The binder covers a patch of strands and adjoining loops on a LytTr DNA-binding domain-containing protein from Dyadobacter. The patch is largely hydrophobic, built from leucine, isoleucine, valine and tyrosine side chains, with an arginine and a few other polar residues nearby.

Target sequence: MKTLENSPELKRKPVSRKTDVIVHVKGGSMIVPPKTIMLLEGLGNYTIIHTDSGQRYVVSKTLKLVSQHLKKNFIRVHKAFIINSDFIISRVDDDRLLKLADGKEVSVSRRKIKETTLLLNAR

Starting sequence of the 88-residue minibinder: MKEEEFKSLFKDLKEVFARFSSRLSPKFRKLLKEIDESLFQKLVKKFEAAFRYLLKAAQGSDDSFEQNLLEIFMDDFEIFYEAEARKQ

Co-folded model of the target and the binder:
């Protein structure tokens, strides 16, 4: 009989990491791990966080502030968009358009194409 | 901002909030009736991206995310309005 190694030993709350994104929701705050984030969408002083589950969260922080501790797989491709390159399923029109795993299409701003291509090729 | 542009923007904002009227706080409703034009223009510039998003959403979506954004926007707008009003 094998012991169930994958049985969750429920820890109270996970310790947040510096790279974690914290959102305030009903009943308190929750951690949005970066690995679950597909897209950050800027909305002036707000950021919309799009996750791999299809959930969306909004925080009263700018794209710059939300992303300041995120790792290199997060690429700012537009003044309004930071993508998680781990979720790109296709690169279209010489990286002018990126398709994400959930079917979303994100335009890369003209100014960002060269840098975006270099960053994507280097991974 | 031109007077005509401000009146159009204010009308659009009121239309957005009319669509979500059951969810507007009493404090926010009072704010919309009493707001000074100069202060309104200052605050609208600060929240323009969120306002434009909500205006577009009001045309076709009853998404719970958009409701949450509306509530956050109202709270922030009220806070900045009160802060600016105290300077007068």
């Amino acid at each position: 009989m094998k012991t169930l190694e994958n049985s969750p030993e429920l820890k109270r709350k996970p310790v947040s990491r510096k790279t974690d994104v914290i959102v305030h929701v009903k009943g308190g705050s929750m951690i949005v791990p970066p690995k679950t984030i597909m897209l950050l969408e800027g909305l002036g002083n707000y950021t919309i966080i799009h996750t791999d589950s299809g959930q969306r969260y909004v925080v009263s922080k700018t794209l710059k502030l939300v992303s300041q501790h995120l790792k290199k797989n997060f690429i700012r491709v537009h003044k309004a968009f930071i993508i998680n390159s781990d979720f790109i399923i296709s690169r279209v029109d010489d990286d002018r358009l990126l398709k994400l795993a959930d079917g979303k299409e994100v335009s890369v701003s003209r100014r960002k194409i060269k840098e975006t291509t270099l960053l994507l090729n280097a991974r | 901002m031109k007077e005509e542009e401000f009146k159009s923007l204010f009308k659009d904002l009121k239309e957005v909030f009319a669509r979500f009227s059951s969810r507007l706080s009493p404090k926010f409703r009072k704010l919309l009736k009493e707001i000074d034009e100069s202060l309104f223009q200052k605050l609208v510039k600060k929240f323009e991206a969120a306002f434009r998003y909500l205006l577009k959403a009001a045309q076709g979506s009853d998404d719970s995310f958009e409701q949450n954004l509306l509530e956050i926007f109202m709270d922030d707008f009220e806070i900045f309005y009160e802060a600016e009003a105290r300077k007068q």

From binder helix 3, F47 and A50 lie against target Y46, A49 against L43, and Y53 against L43 and I48. Binder D63, in the following loop, forms a salt bridge with target R56. From helix 4, F65 meets target I48, R56, Y57 and V58, L69 meets V58, and I72 meets Y46 and V58, while D76 hydrogen-bonds to target Y46 and S60.

All structures and effects here come from computation, and none has been measured in the laboratory. Each design edits the best binder so far, the incumbent, and is compared with it.

Q: What does F47L/A49F/Y53F/F65L do to the starting binder?

A: Predicted affinity decreases sharply, and the binder can no longer be placed reliably on the target. Two interface rings become leucines, a bulky ring replaces the alanine beside target L43, and binder Y53 loses its hydroxyl. Any of these could spoil the fit.

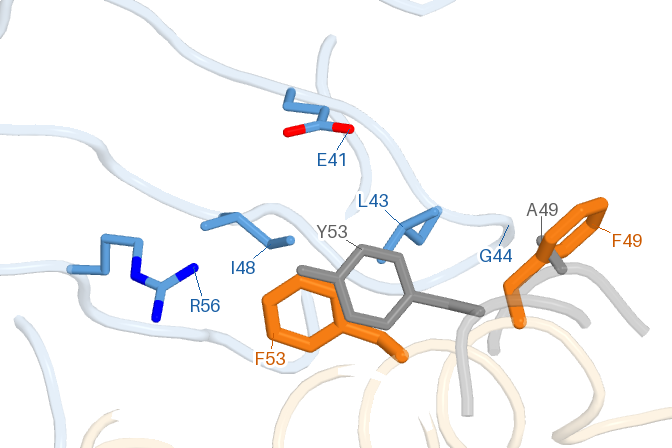
Y53F and A49F near target L43, I48 and R56, with old side chains gray, new ones orange and target residues blue. Here and below, any dashes link polar atoms that lie close in one sampled model; a bond that most other predictions lack is treated as absent in the text.

Q: How does A49I/Y53N/D63E/F73V fare?

A: It is far less likely to bind, by the model, and yields no trustworthy complex. A short, polar asparagine probably cannot cover target L43 and I48 as Y53 does. However, the design also enlarges position 49, lengthens the acid paired with target R56 and shrinks a residue grazing target Y46, so the cause stays open.

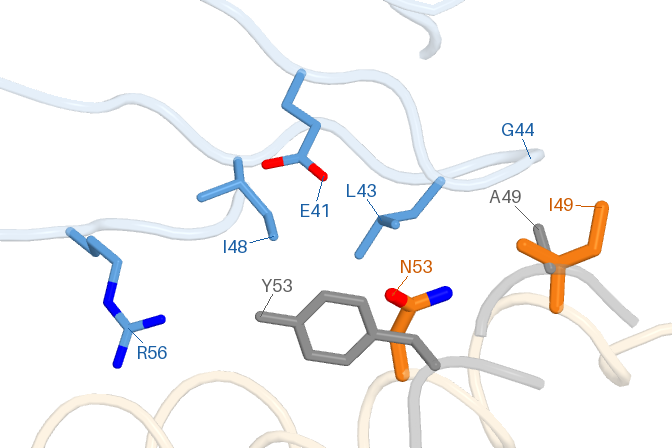
Y53N and A49I beside target L43, I48 and R56.

Q: What follows from Y53K/N68A/I72H?

A: Predicted affinity decreases greatly, with no dependable binding mode. Lysine brings a charge to the position facing target L43 and I48, and histidine puts a polar ring where I72 meets target Y46 and V58. Both are plausible costs, while the replaced N68 only brushes target V58.

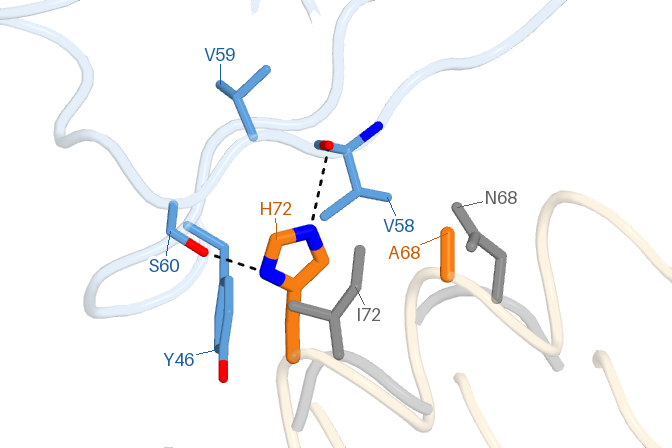
I72H and N68A near target Y46, V58 and S60.

Q: What is the effect of F47D alone?

A: The design is less likely to bind, by the model, and its placement is uncertain. A ring resting on target Y46 gives way to a short carboxylate, which is costly to strip of water and favors helices poorly. This suggests that position 47 prefers a nonpolar side chain. The starting binder remains the incumbent.

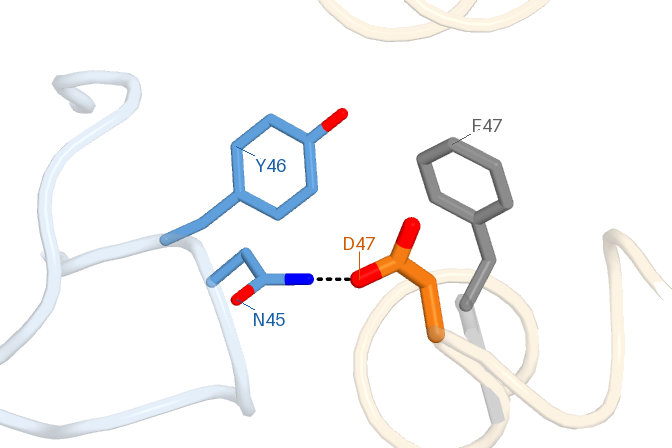
F47D beside target N45 and Y46.

Q: How does S8Q/Q67L/I72T/F73M compare?

A: Predicted affinity increases, and all four edits enter the incumbent. On helix 4, F73 only grazes target Y46, whereas the flexible M73 settles against it. T72 keeps the contact that I72 has with target Y46 but gives up V58. Positions 8 and 67 make no lasting target contact before or after.

Elsewhere, binder E66 gains a salt bridge to target R56, and D76 loses its hydrogen bond to target S60. The new packing and charge pair may outweigh the losses, though no single edit can take the credit.

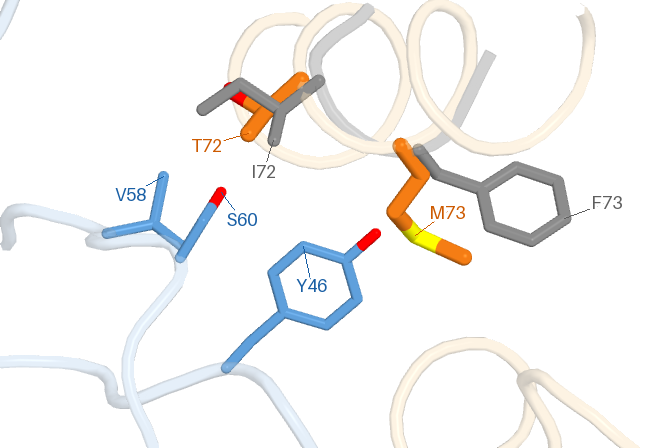
I72T and F73M with target Y46, V58 and S60.

Q: What happens with K2T/F65I/N68E/L69M?

A: Binding becomes much less likely, by the model, and no clear arrangement emerges. Isoleucine lacks the broad face that F65 lays across target I48, R56, Y57 and V58, which makes it a reasonable suspect. K2 has no steady partner on the target, but the edits at 68 and 69, both near target V58, could contribute.

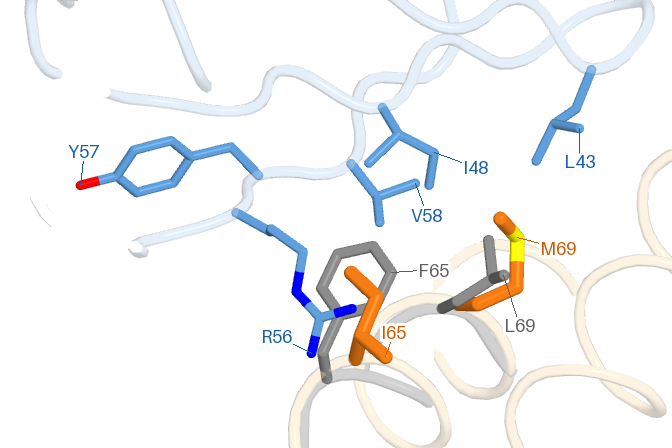
F65I and L69M near target I48, R56, Y57 and V58.

Q: What does A49P do by itself?

A: Predicted affinity is essentially unchanged, so the incumbent stays. Proline touches target L43 as alanine does, although the salt bridge from binder E66 to target R56 disappears. Proline often disrupts helices, yet this spot in helix 3 appears to tolerate its compact, nonpolar ring.

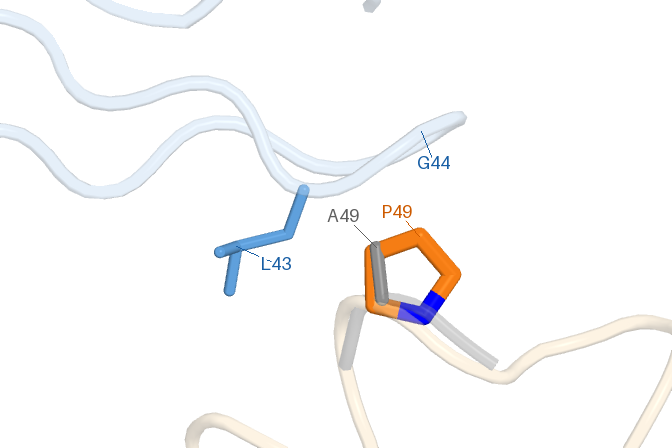
A49P beside target L43 and G44.

Q: And F47M?

A: This design is more likely to bind, by the model, and becomes the incumbent. M47 only skims target Y46, where F47 rests against it, so the contacts do not explain the gain. Together with F47D, the result suggests that this position suits a nonpolar side chain but needs no ring.

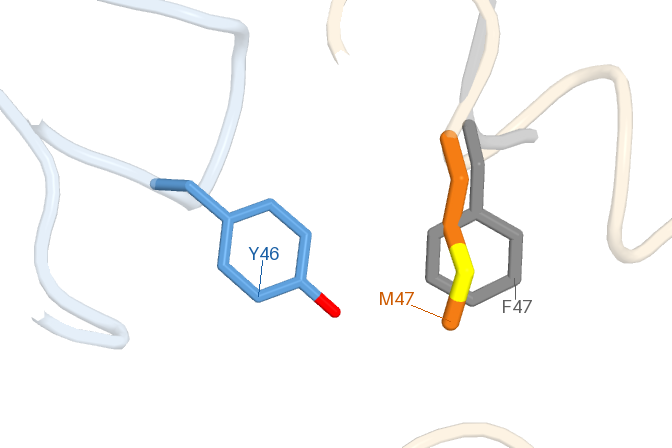
F47M next to target Y46.

Q: What comes of D76W?

A: Predicted affinity decreases steeply, leaving no reliable complex. In the incumbent, D76 on helix 4 both touches target Y46 and hydrogen-bonds to it. Tryptophan is much larger and cannot accept a hydrogen bond as a carboxylate does, so crowding, the missing bond or both may be responsible.

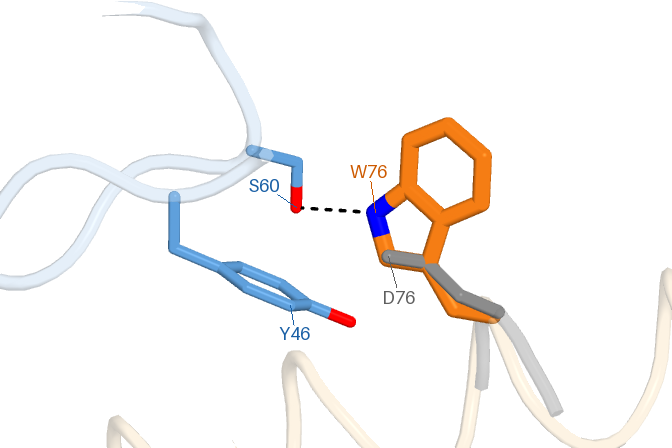
D76W with target Y46 and S60.

Q: How does Y53F/E66S/L69Y turn out?

A: By the model, it is far less likely to bind. The incumbent's Y53 contacts target E41, L43 and I48 and hydrogen-bonds to R56, while F53, lacking the hydroxyl, keeps only L43 and I48. S66 forfeits the salt bridge to target R56. Y69 still meets target V58, but binder F65 loses that contact, and A49 and A50 lose target L43.

New links from binder D62 to target R56 and from D76 to target S60 apparently do not compensate. The lost bonds to R56 and the looser packing are both plausible causes.

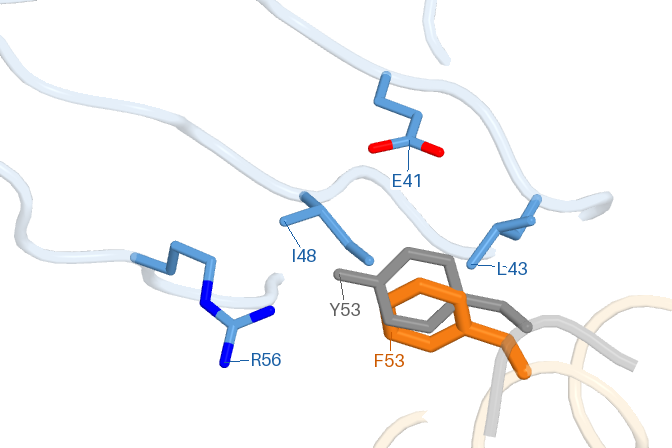
Y53F among target E41, L43, I48 and R56.

Q: What is the result of N68H/L69P/M73Q?

A: There is a large decrease in predicted affinity, and the binder's position is unresolved. Proline replaces a leucine that meets target V58 and may distort helix 4. Glutamine makes the side chain facing target Y46 polar, and histidine adds bulk at the fringe of V58. Their effects cannot be separated.

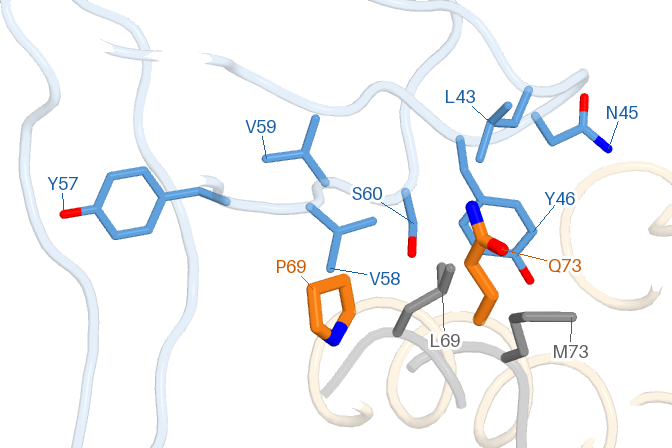
M73Q and L69P, overlaid on the earlier design's pose, near target Y46 and V58.

Q: Where does Y53M/E66L/N68D/D76L lead?

A: It is much less likely to bind, by the model, with no credible docking arrangement. The edits remove the groups through which Y53 and E66 bond to target R56 and D76 bonds to target Y46, and add a charge near V58. Hydrophobic replacements probably cannot stand in for these polar partners.

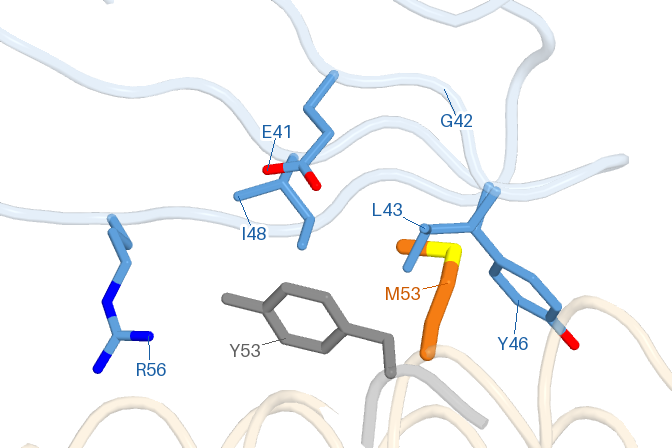
Y53M, superimposed on the earlier design's pose, with target E41, L43, I48 and R56.

Q: What about F65S/M73L/D76N?

A: Predicted affinity decreases heavily, and the complex is too uncertain to read. Serine is too small and polar to cover the target strands as F65 does, a likely cost. The subtler edits at 73 and 76 both alter partners of target Y46 and may add to it.

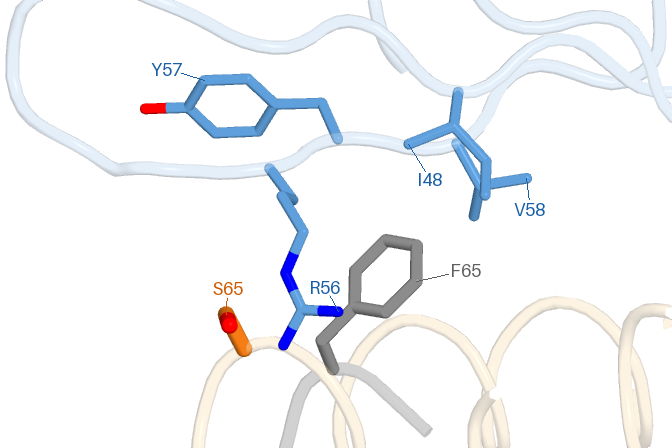
F65S, laid over the earlier design's pose, with target I48, R56, Y57 and V58.

Q: How does F28A/A49P/N68A perform?

A: Predicted affinity increases, and the three edits are carried forward. Position 28, in helix 2, has no lasting target contact in either form, P49 meets target L43 as A49 does, and A68 brushes target V58 as N68 does. These contacts leave the gain unexplained. Since A49P alone is neutral in an earlier incumbent, the alanines or the combination may act through the binder's own fold.

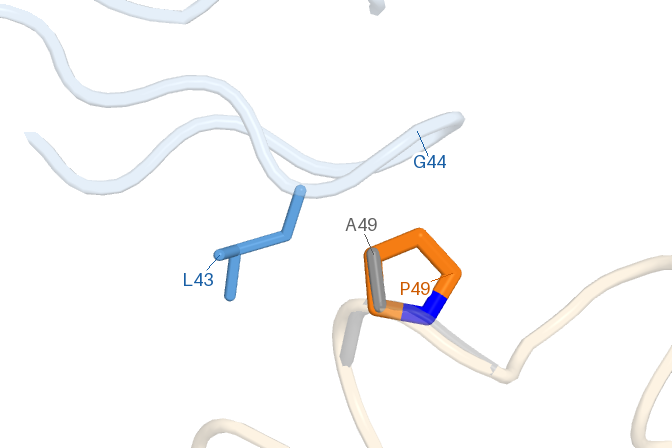
A49P with target L43 and G44.

Q: What does M47F/F65I/L69M bring?

A: The model makes binding far less likely. I65 keeps target R56 and V58 but loses I48 and Y57, and binder A50 loses target L43. F47 and M69 touch target Y46 and V58, respectively, more fully than the residues they replace, but this does not rescue the design. Reduced coverage at 65 is a plausible cause, alongside the reversal of the favorable F47M.

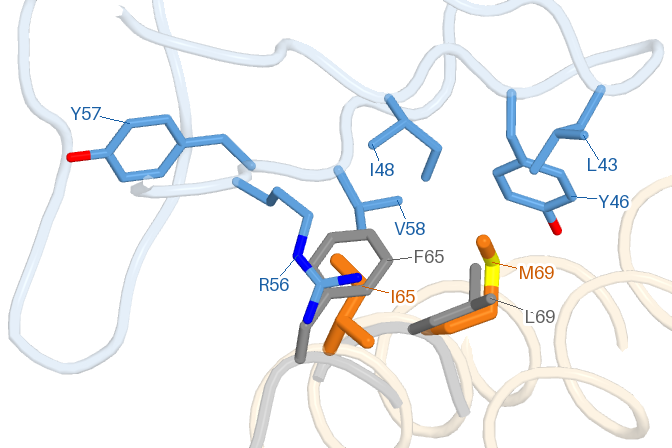
F65I and L69M with target I48, R56, Y57 and V58.

Q: What happens with F65E alone?

A: Predicted affinity decreases drastically, and no reliable binding mode remains. Here the loss belongs to position 65. Glutamate could in principle pair with target R56, but it presumably cannot replace a ring that also covers target I48, Y57 and V58.

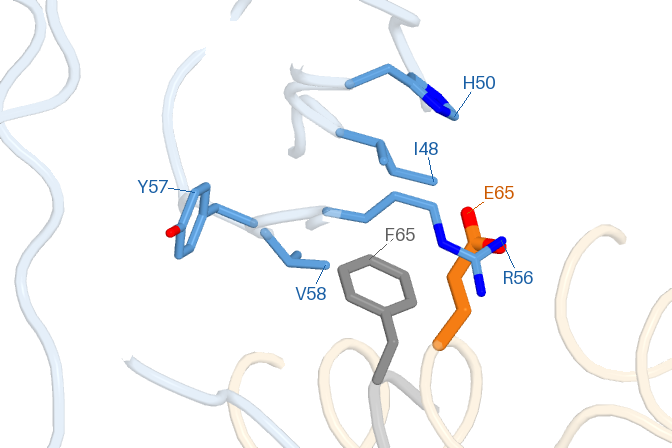
F65E beside target I48, R56, Y57 and V58.

Q: What is the effect of D62E?

A: The design is far less likely to bind, by the model, and is not kept. In the binder's loop, D62 only grazes target R56, while the longer E62 forms a salt bridge with it. The contacts do not account for the loss, and they show that an added salt bridge need not improve a prediction.

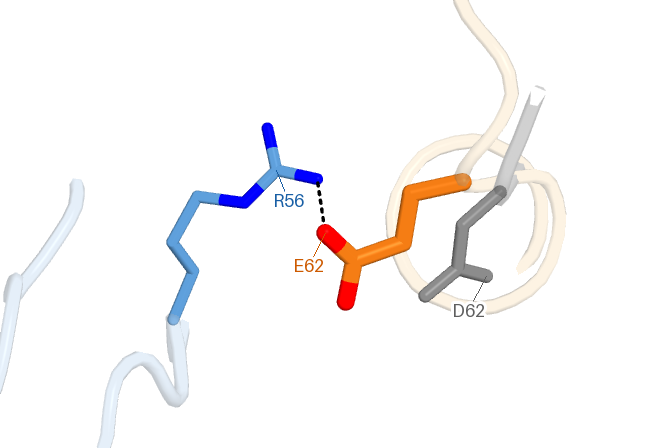
D62E next to target R56.

The best design overall carries S8Q/F28A/F47M/A49P/Q67L/N68A/I72T/F73M. Its interface is modelled with confidence, and its predicted affinity is far above that of the starting binder.

Final sequence: MKEEEFKQLFKDLKEVFARFSSRLSPKARKLLKEIDESLFQKLVKKMEPAFRYLLKAAQGSDDSFELALLETMMDDFEIFYEAEARKQ

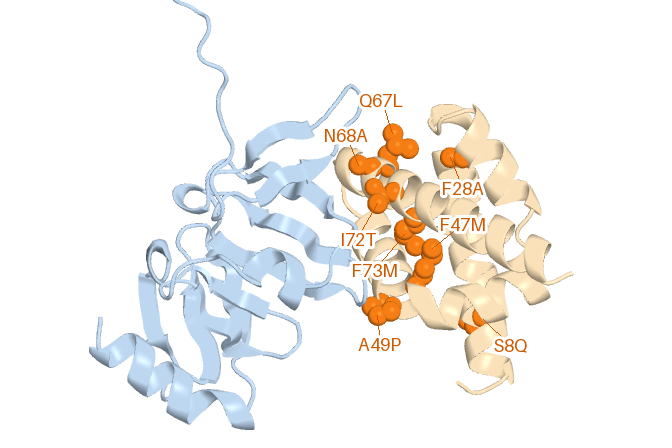
The whole final complex, with the target pale blue, the binder pale orange and side chains that differ from the start as orange spheres.

The predictions favor a binder that covers the target's hydrophobic strands with aromatic rings and supplies polar partners for target R56 and Y46. Binder F65 spans target I48, R56, Y57 and V58, while Y53 covers target L43 and I48 and joins E66 in bonding to R56. Every design that replaces F65, Y53 or E66 fares far worse, although only F65 is tested alone. Around target Y46, the favored set is T72, M73 and a hydrogen-bonding D76, with methionine preferred at binder position 47. Compact residues face target L43: alanine or proline at 49 and alanine at 50.

The predictions argue against an acid at 47 or 65, tryptophan at 76 and glutamate at 62. Less directly, because the evidence comes from combined edits, they also argue against shrinking F65, putting a bulky residue at 49 or replacing L69.